# Binder design against a peptidase A1 domain-containing protein

The target is a peptidase A1 domain-containing protein from the gambiae species complex, or possibly one domain of it.

Target sequence: MNFFCDYEDSCSATSYESSVRSSMQWPISKKSVIKLPIGDRTKPYSSLLVATGSAISFLAVNRKKLPNLRHKDAMAWKCNPDGIVHTLGTATYNLCFGRTTIKHEFHLVHNLVNLEYDGMLGCDFVVKYGCSINFERYLITMNFD

Starting minibinder: MEEEIEKHIIKFFKPKKVEKLDEPNTFQLTLKSGKKIIFKLSYLEKIGSDPPDIDFFFEIEEN

Predicted complex (target, then binder):
Amino acid sequence: MNFFCDYEDSCSATSYESSVRSSMQWPISKKSVIKLPIGDRTKPYSSLLVATGSAISFLAVNRKKLPNLRHKDAMAWKCNPDGIVHTLGTATYNLCFGRTTIKHEFHLVHNLVNLEYDGMLGCDFVVKYGCSINFERYLITMNFD
Amino acid sequence: MEEEIEKHIIKFFKPKKVEKLDEPNTFQLTLKSGKKIIFKLSYLEKIGSDPPDIDFFFEIEEN
Repeated sequence: MNFFCDYEDSCSATSYESSVRSSMQWPISKKSVIKLPIGDRTKPYSSLLVATGSAISFLAVNRKKLPNLRHKDAMAWKCNPDGIVHTLGTATYNLCFGRTTIKHEFHLVHNLVNLEYDGMLGCDFVVKYGCSINFERYLITMNFD
Repeated sequence: MEEEIEKHIIKFFKPKKVEKLDEPNTFQLTLKSGKKIIFKLSYLEKIGSDPPDIDFFFEIEEN
């Protein structure tokens, strides 16, 4: 059980305010992967690794042309072991947690190094929504505004 | 760097114990229940950054 959940239903001391926030729990796999539709609720489930050590979020896309891509943020990343990931730029997508939709910015890539995931949710998501992961109940808790 | 990784694991996952294993980039977490899980670390380095901009992620295996 997440230790933060023991105190007045607050999920994070640093993110706690008097404002009302919606707590959502979502299934997370043994490999720290969540699955959800991206775009709209009718889309097939995509897999996202919750990557608490990454400052940014990544989304792998098909090699087809990507309208509305913001190219100014394109960059290259060296991945250990020896792999190179090229981001194409950024775009904002809808993350569909059931009937709750969260817009989130992703740095787009043609593929991820190991191809087990469709993308990664980094600290830009995890910190923003005060996320906590329970590997005994296999749940991630998120606090949406 | 390994000390910073262990501090990060403690901050976000709050295990009972974390141990660096002999295998490179490998950590074992003991959860408060006694359950053990294996974290495999991968680094992400932004090419051309100065100073070096290094992130990471974990892939998880059950022990």

All structures and binding effects here are computed predictions, and none has been measured.

Mutant 1. Glu62 to Gln. All told, this variant is predicted to bind much more weakly than the starting design. In the binder's terminal loop, Glu62 forms a salt bridge with target Lys30 and a hydrogen bond with target Tyr138. With Gln, the binder finds no reliable placement. The two side chains are similar in shape, which suggests that the negative charge matters.

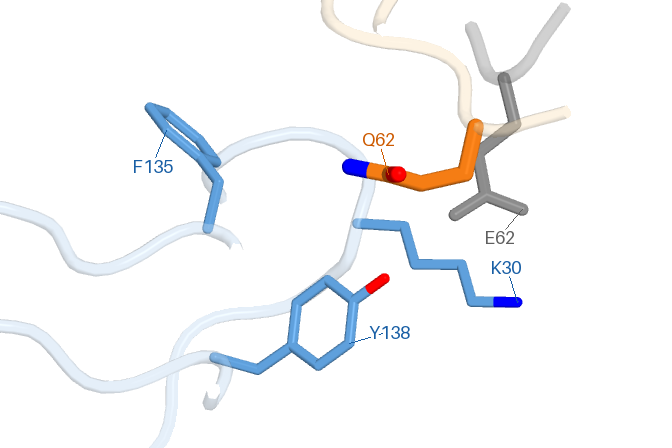
Glu62 to Gln near target Lys30, Phe135 and Tyr138, with the old side chain gray, the new one orange and target residues blue. These views use one predicted model apiece and draw its polar contacts as dashes; the description keeps to bonds found in a majority of the models.

Mutant 2. Asp55 to Leu. This variant is predicted to perform better and becomes the running best. On the binder's fourth strand, Asp55 touches target Ser54 and Ala55 and hydrogen-bonds to the Ala55 backbone. Leu gives up that bond but also reaches target Ile56, Phe58 and Trp77, a hydrophobic patch that probably prefers it to a carboxylate. Elsewhere, binder Phe12 gains target Cys123 and binder Phe39 gains target Phe135. Binder Phe57 loses target Cys79, and the Glu62 salt bridge disappears, so that bridge is evidently not essential.

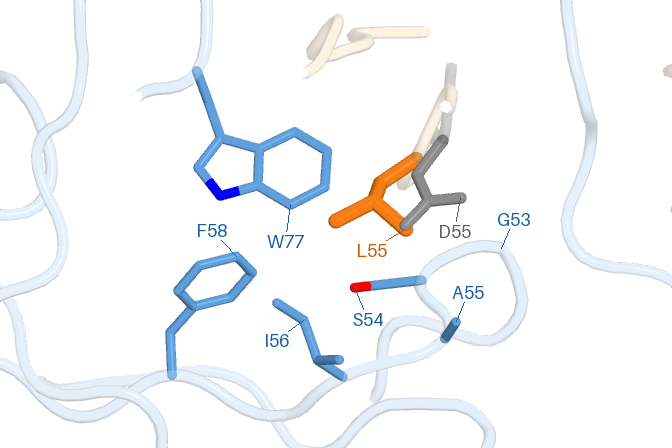
Asp55 to Leu beside target Ser54, Ala55, Ile56, Phe58 and Trp77.

Mutant 3. Asp53 to Ile, Ile54 to His and Phe56 to Gln. Predicted binding is severely impaired. All three lie on the fourth strand. Asp53 and Ile54 only graze the target, whereas Phe56 pairs its backbone with target Gly53 and Ser54 and rests against Gly53. The mutant has no dependable bound structure. Losing the ring is a plausible cause, but the swaps cannot be separated.

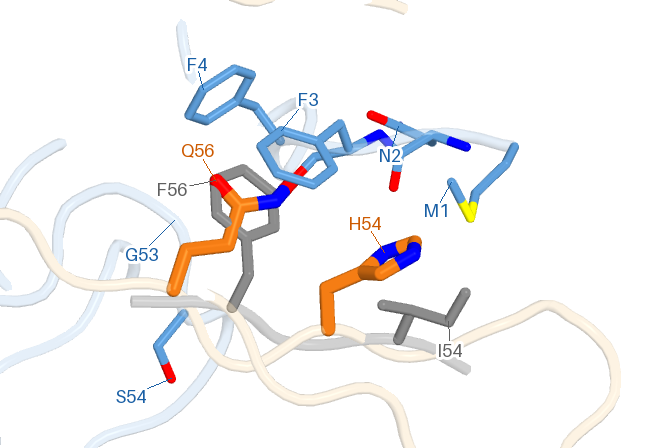
Phe56 to Gln and Ile54 to His near target Asn2, Phe3, Phe4, Gly53 and Ser54.

Mutant 4. Glu4 to Asp, Phe12 to Leu and Lys32 to Met. Overall, the variant is expected to bind far more weakly. Binder Glu4 has no lasting contact and Lys32 just brushes target Glu136, but Phe12, on the helix, packs against target Tyr7, Thr52, Cys123 and Val126. No convincing complex emerges. The smaller Leu may underfill that site, though the other swaps could contribute.

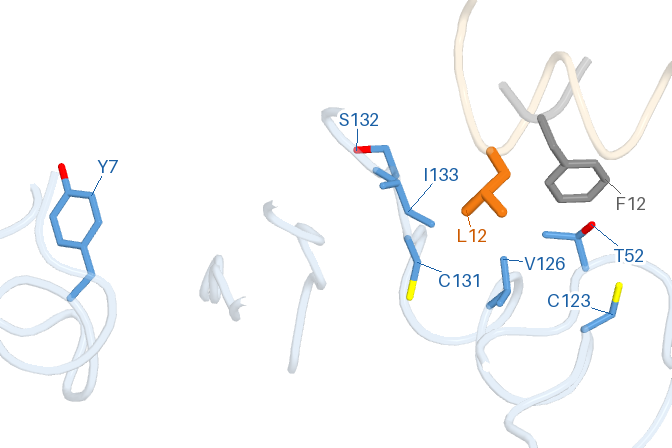
Phe12 to Leu among target Tyr7, Thr52, Cys123 and Val126.

Mutant 5. Tyr43 to Leu, Leu44 to Ile and Glu45 to Asp. In the model, this variant performs far worse than the running best. On the binder's third strand, Tyr43 and Glu45 pair through their backbones with target Asn80 and Lys78, while Leu44 sits against target Phe58, Trp77 and Cys79. The mutant's placement is uncertain. These conservative-looking swaps may together disturb the pairing, since Asp favors strands poorly and Ile branches closer to the backbone than Leu.

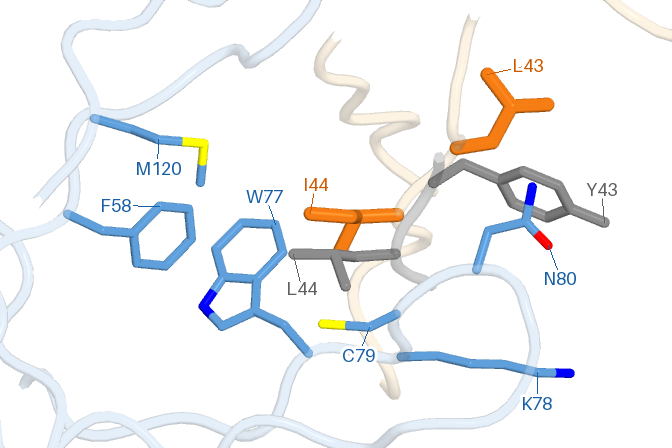
Leu44 to Ile and Tyr43 to Leu along target Phe58, Trp77, Lys78, Cys79 and Asn80.

Mutant 6. Lys14 to Met. Computed binding is impaired. Lys14, in the loop after the helix, has no stable target contact in the running best. Met picks up target Phe3 and the Glu62 salt bridge returns, but binder Phe12 loses target Cys123 and binder Phe39 loses target Phe135. The new contact may shift the binder at the expense of more useful packing.

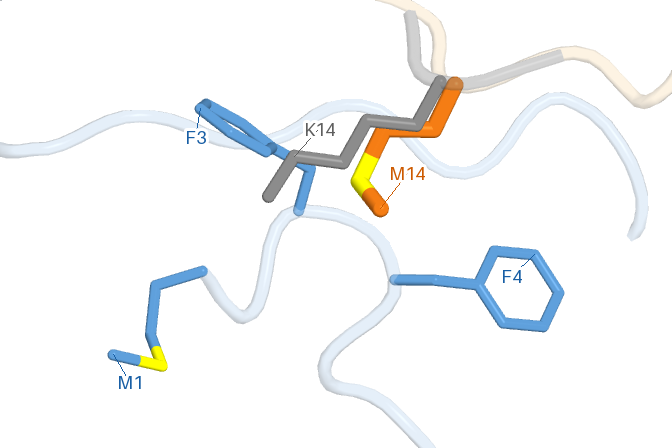
Lys14 to Met near target Met1, Phe3 and Phe4.

Mutant 7. Phe13 to Glu. On balance, this variant is predicted to bind much more weakly. Phe13 extends from the helix to target Thr52 and Phe135, and with Glu the model cannot dock the binder confidently. The likely cost is twofold, with aromatic packing lost and a charge placed against a largely nonpolar surface.

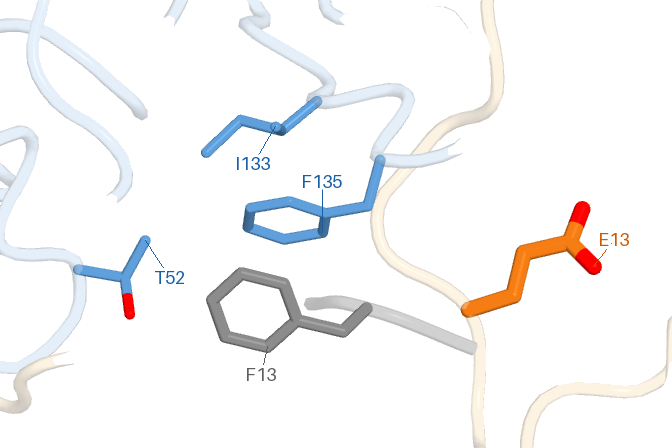
Phe13 to Glu, laid onto the earlier design's pose, near target Thr52, Ile133 and Phe135.

Mutant 8. Phe12 to Met, Leu55 to Phe and Ile60 to Gly. The variant's predicted performance falls far below the running best. Phe12 and Leu55 each fill a hydrophobic site, and Ile60, on the fourth strand, leans on target Lys31 and Phe135. No trustworthy pose remains. Met loses a ring, Phe may crowd its site and Gly removes a side chain altogether, so any of them could be responsible.

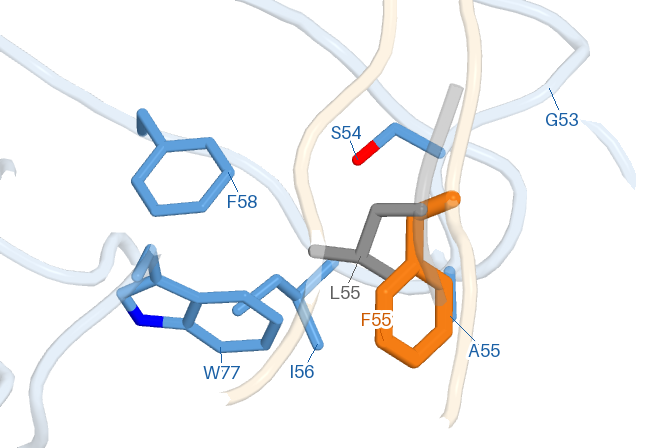
Leu55 to Phe beside target Ala55, Ile56, Phe58 and Trp77.

Mutant 9. Phe12 to Asp. Modelled binding is greatly impaired. The ring that meets target Tyr7, Thr52, Cys123 and Val126 gives way to a short, charged side chain, and the complex is no longer well defined. This swap isolates position 12. Along with the Leu and Met mutants, it suggests a need for a large hydrophobic group, perhaps an aromatic one.

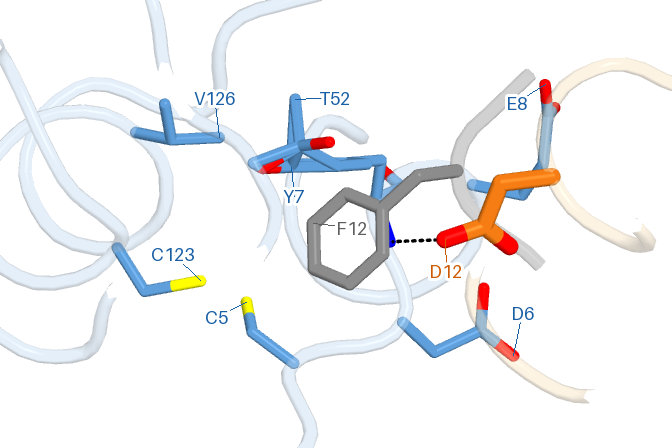
Phe12 to Asp among target Tyr7, Thr52, Cys123 and Val126.

Mutant 10. Phe56 to Thr. All told, the variant is expected to bind far more weakly. Thr suits strands and could in principle keep the backbone bonds to target Gly53 and Ser54, yet the binder has no settled position. As with Gln, the ring is gone. It may be needed to cover the flat surface at Gly53 or to support the binder's own fold.

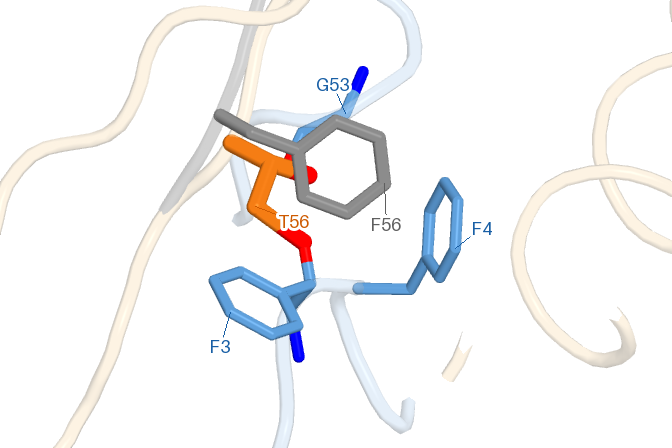
Phe56 to Thr near target Phe3, Phe4 and Gly53.

Mutant 11. Glu4 to Met, Ile60 to Leu and Glu62 to Leu. This variant is predicted to fare far worse than the running best. Glu4 makes no regular contact, Ile60 touches target Lys31 and Phe135, and Glu62 lies against target Lys30 while hydrogen-bonding to target Tyr138. The mutant docks unreliably. Removing the charge at 62 echoes the first mutant, although the reshaped side chain at 60 may also count.

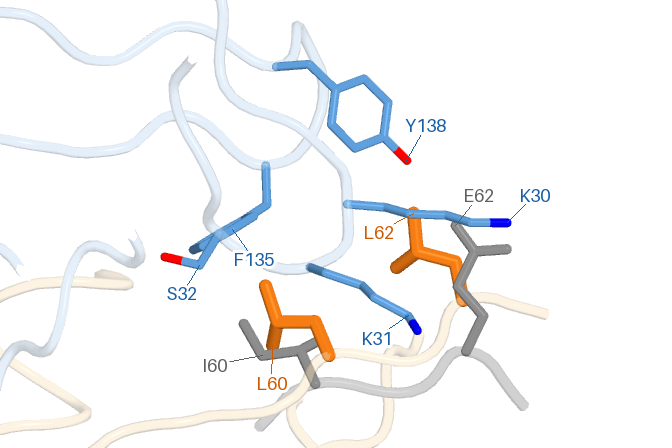
Ile60 to Leu and Glu62 to Leu near target Lys30, Lys31, Phe135 and Tyr138.

Mutant 12. Phe39 to Tyr, Glu45 to Ser and Lys46 to Met. Predicted binding is heavily impaired. Along the third strand, Phe39 meets target Phe135, Glu45 pairs with the backbone of target Lys78, and Lys46 lies across target Met75 and Trp77. The mutant yields no credible complex. Each replacement could seemingly keep its contact, so the contacts do not explain the result.

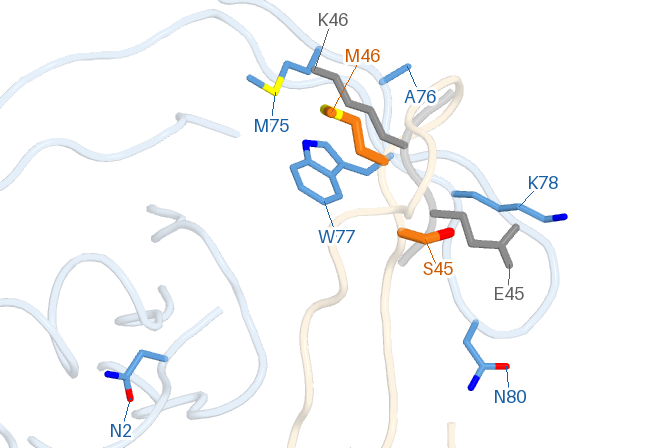
Lys46 to Met and Glu45 to Ser along target Met75, Ala76, Trp77 and Lys78.

Mutant 13. Phe13 to Tyr. Overall, this variant is predicted to bind more strongly, and it becomes the running best. Tyr keeps the packing against target Thr52 and Phe135 and adds a hydrogen bond to Thr52, while binder Phe12 gains target Val127. Unlike Glu, it offers a polar group without sacrificing the ring, which probably explains the difference.

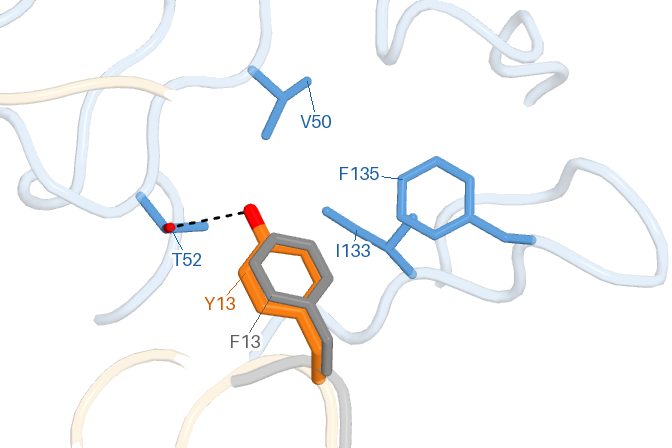
Phe13 to Tyr beside target Val50, Thr52, Ile133 and Phe135.

Mutant 14. Ser49 to Ala. In the model, this variant performs about on par with the running best, and the swap is not kept. Neither side chain makes a lasting target contact from this binder loop, so the hydroxyl appears dispensable.

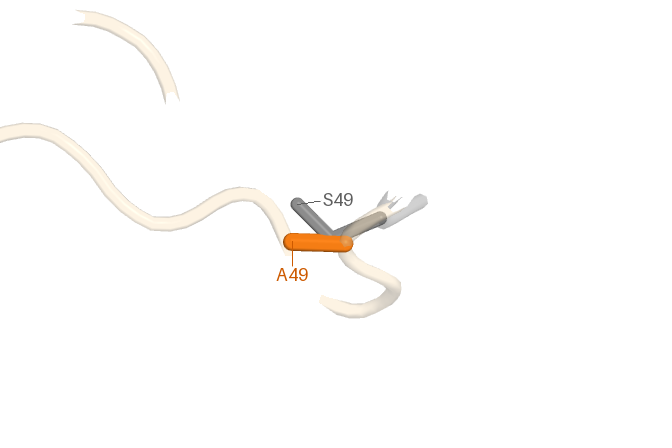
Ser49 to Ala, with no target residue close enough to draw.

Mutant 15. Lys32 to Asn, Phe57 to Ser and Glu62 to Phe. Computed binding is severely impaired. Lys32 only skims target Glu136, Phe57 reaches from the fourth strand to target Leu49, Ala51 and Met120, and Glu62 rests on target Lys30. The bound arrangement becomes uncertain. Ser probably leaves a hydrophobic site empty, but the charge at 62 is lost too, so the blame cannot be assigned.

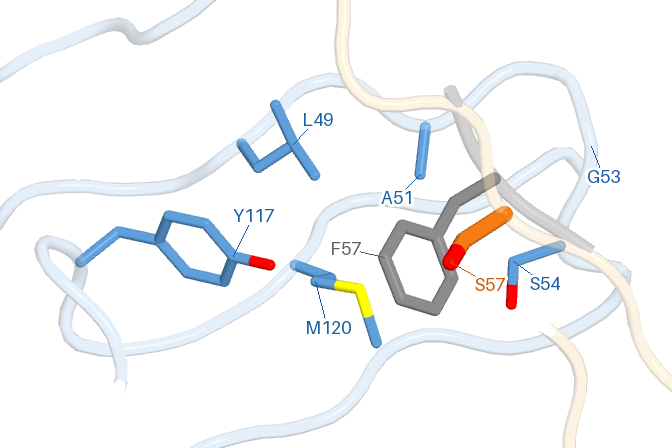
Phe57 to Ser among target Leu49, Ala51, Tyr117 and Met120.

Mutant 16. Ser42 to Arg, Asp53 to Glu and Asn63 to Gln. Taken together, these swaps are predicted to strengthen binding and are kept. Ser42 has no steady contact, whereas the longer Arg reaches from the third strand to hydrogen-bond with the backbone of target Asn80. Glu53 still just grazes target Trp77, and position 63 remains without a stable partner. Binder Tyr43 adds a hydrogen bond to Asn80, and binder Phe57 gains target Leu115. Arg may secure the strand pairing, but no mutant tests it alone.

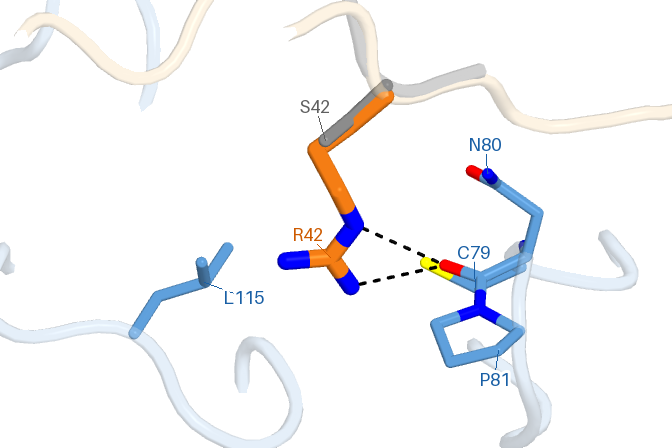
Ser42 to Arg near target Cys79, Asn80, Pro81 and Leu115.

The best design overall carries Phe13 to Tyr, Ser42 to Arg, Asp53 to Glu, Asp55 to Leu and Asn63 to Gln. Its interface is modelled with confidence, and it is predicted to bind far better than the start.

Final sequence: MEEEIEKHIIKFYKPKKVEKLDEPNTFQLTLKSGKKIIFKLRYLEKIGSDPPEILFFFEIEEQ

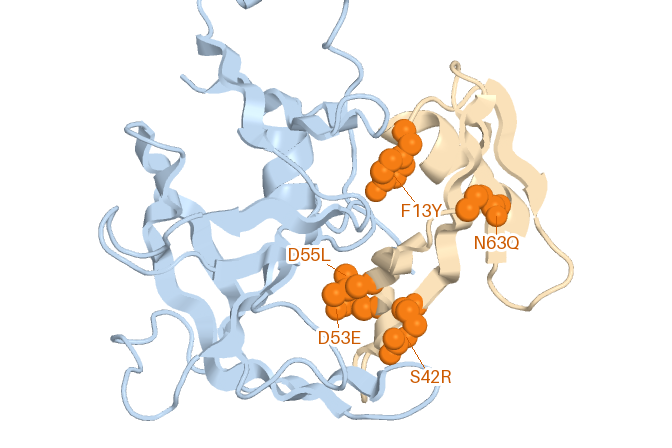
The final complex, with the target pale blue, the binder pale orange and side chains that differ from the start shown as orange spheres.

The predictions favor backbone pairing supported by hydrophobic side chains. Binder residues 43, 45 and 47 pair with target Asn80, Lys78 and Ala76, and binder Phe56 pairs with target Gly53 and Ser54. Single swaps support Leu at 55 against target Ile56, Phe58 and Trp77, Phe at 12 against target Cys123 and Val126, Phe at 56, and Tyr at 13 for packing and hydrogen bonding at target Thr52. They also favor keeping Glu62 near target Lys30. Evidence for binder Leu44, Phe57, Ile60 and Arg42 is less direct, because each changes only alongside other residues.

The predictions argue against acidic side chains at binder positions 12, 13 and 55, a small polar replacement at 56, and neutralizing 62. They also discourage Met at 14, where an added contact comes with lost packing elsewhere.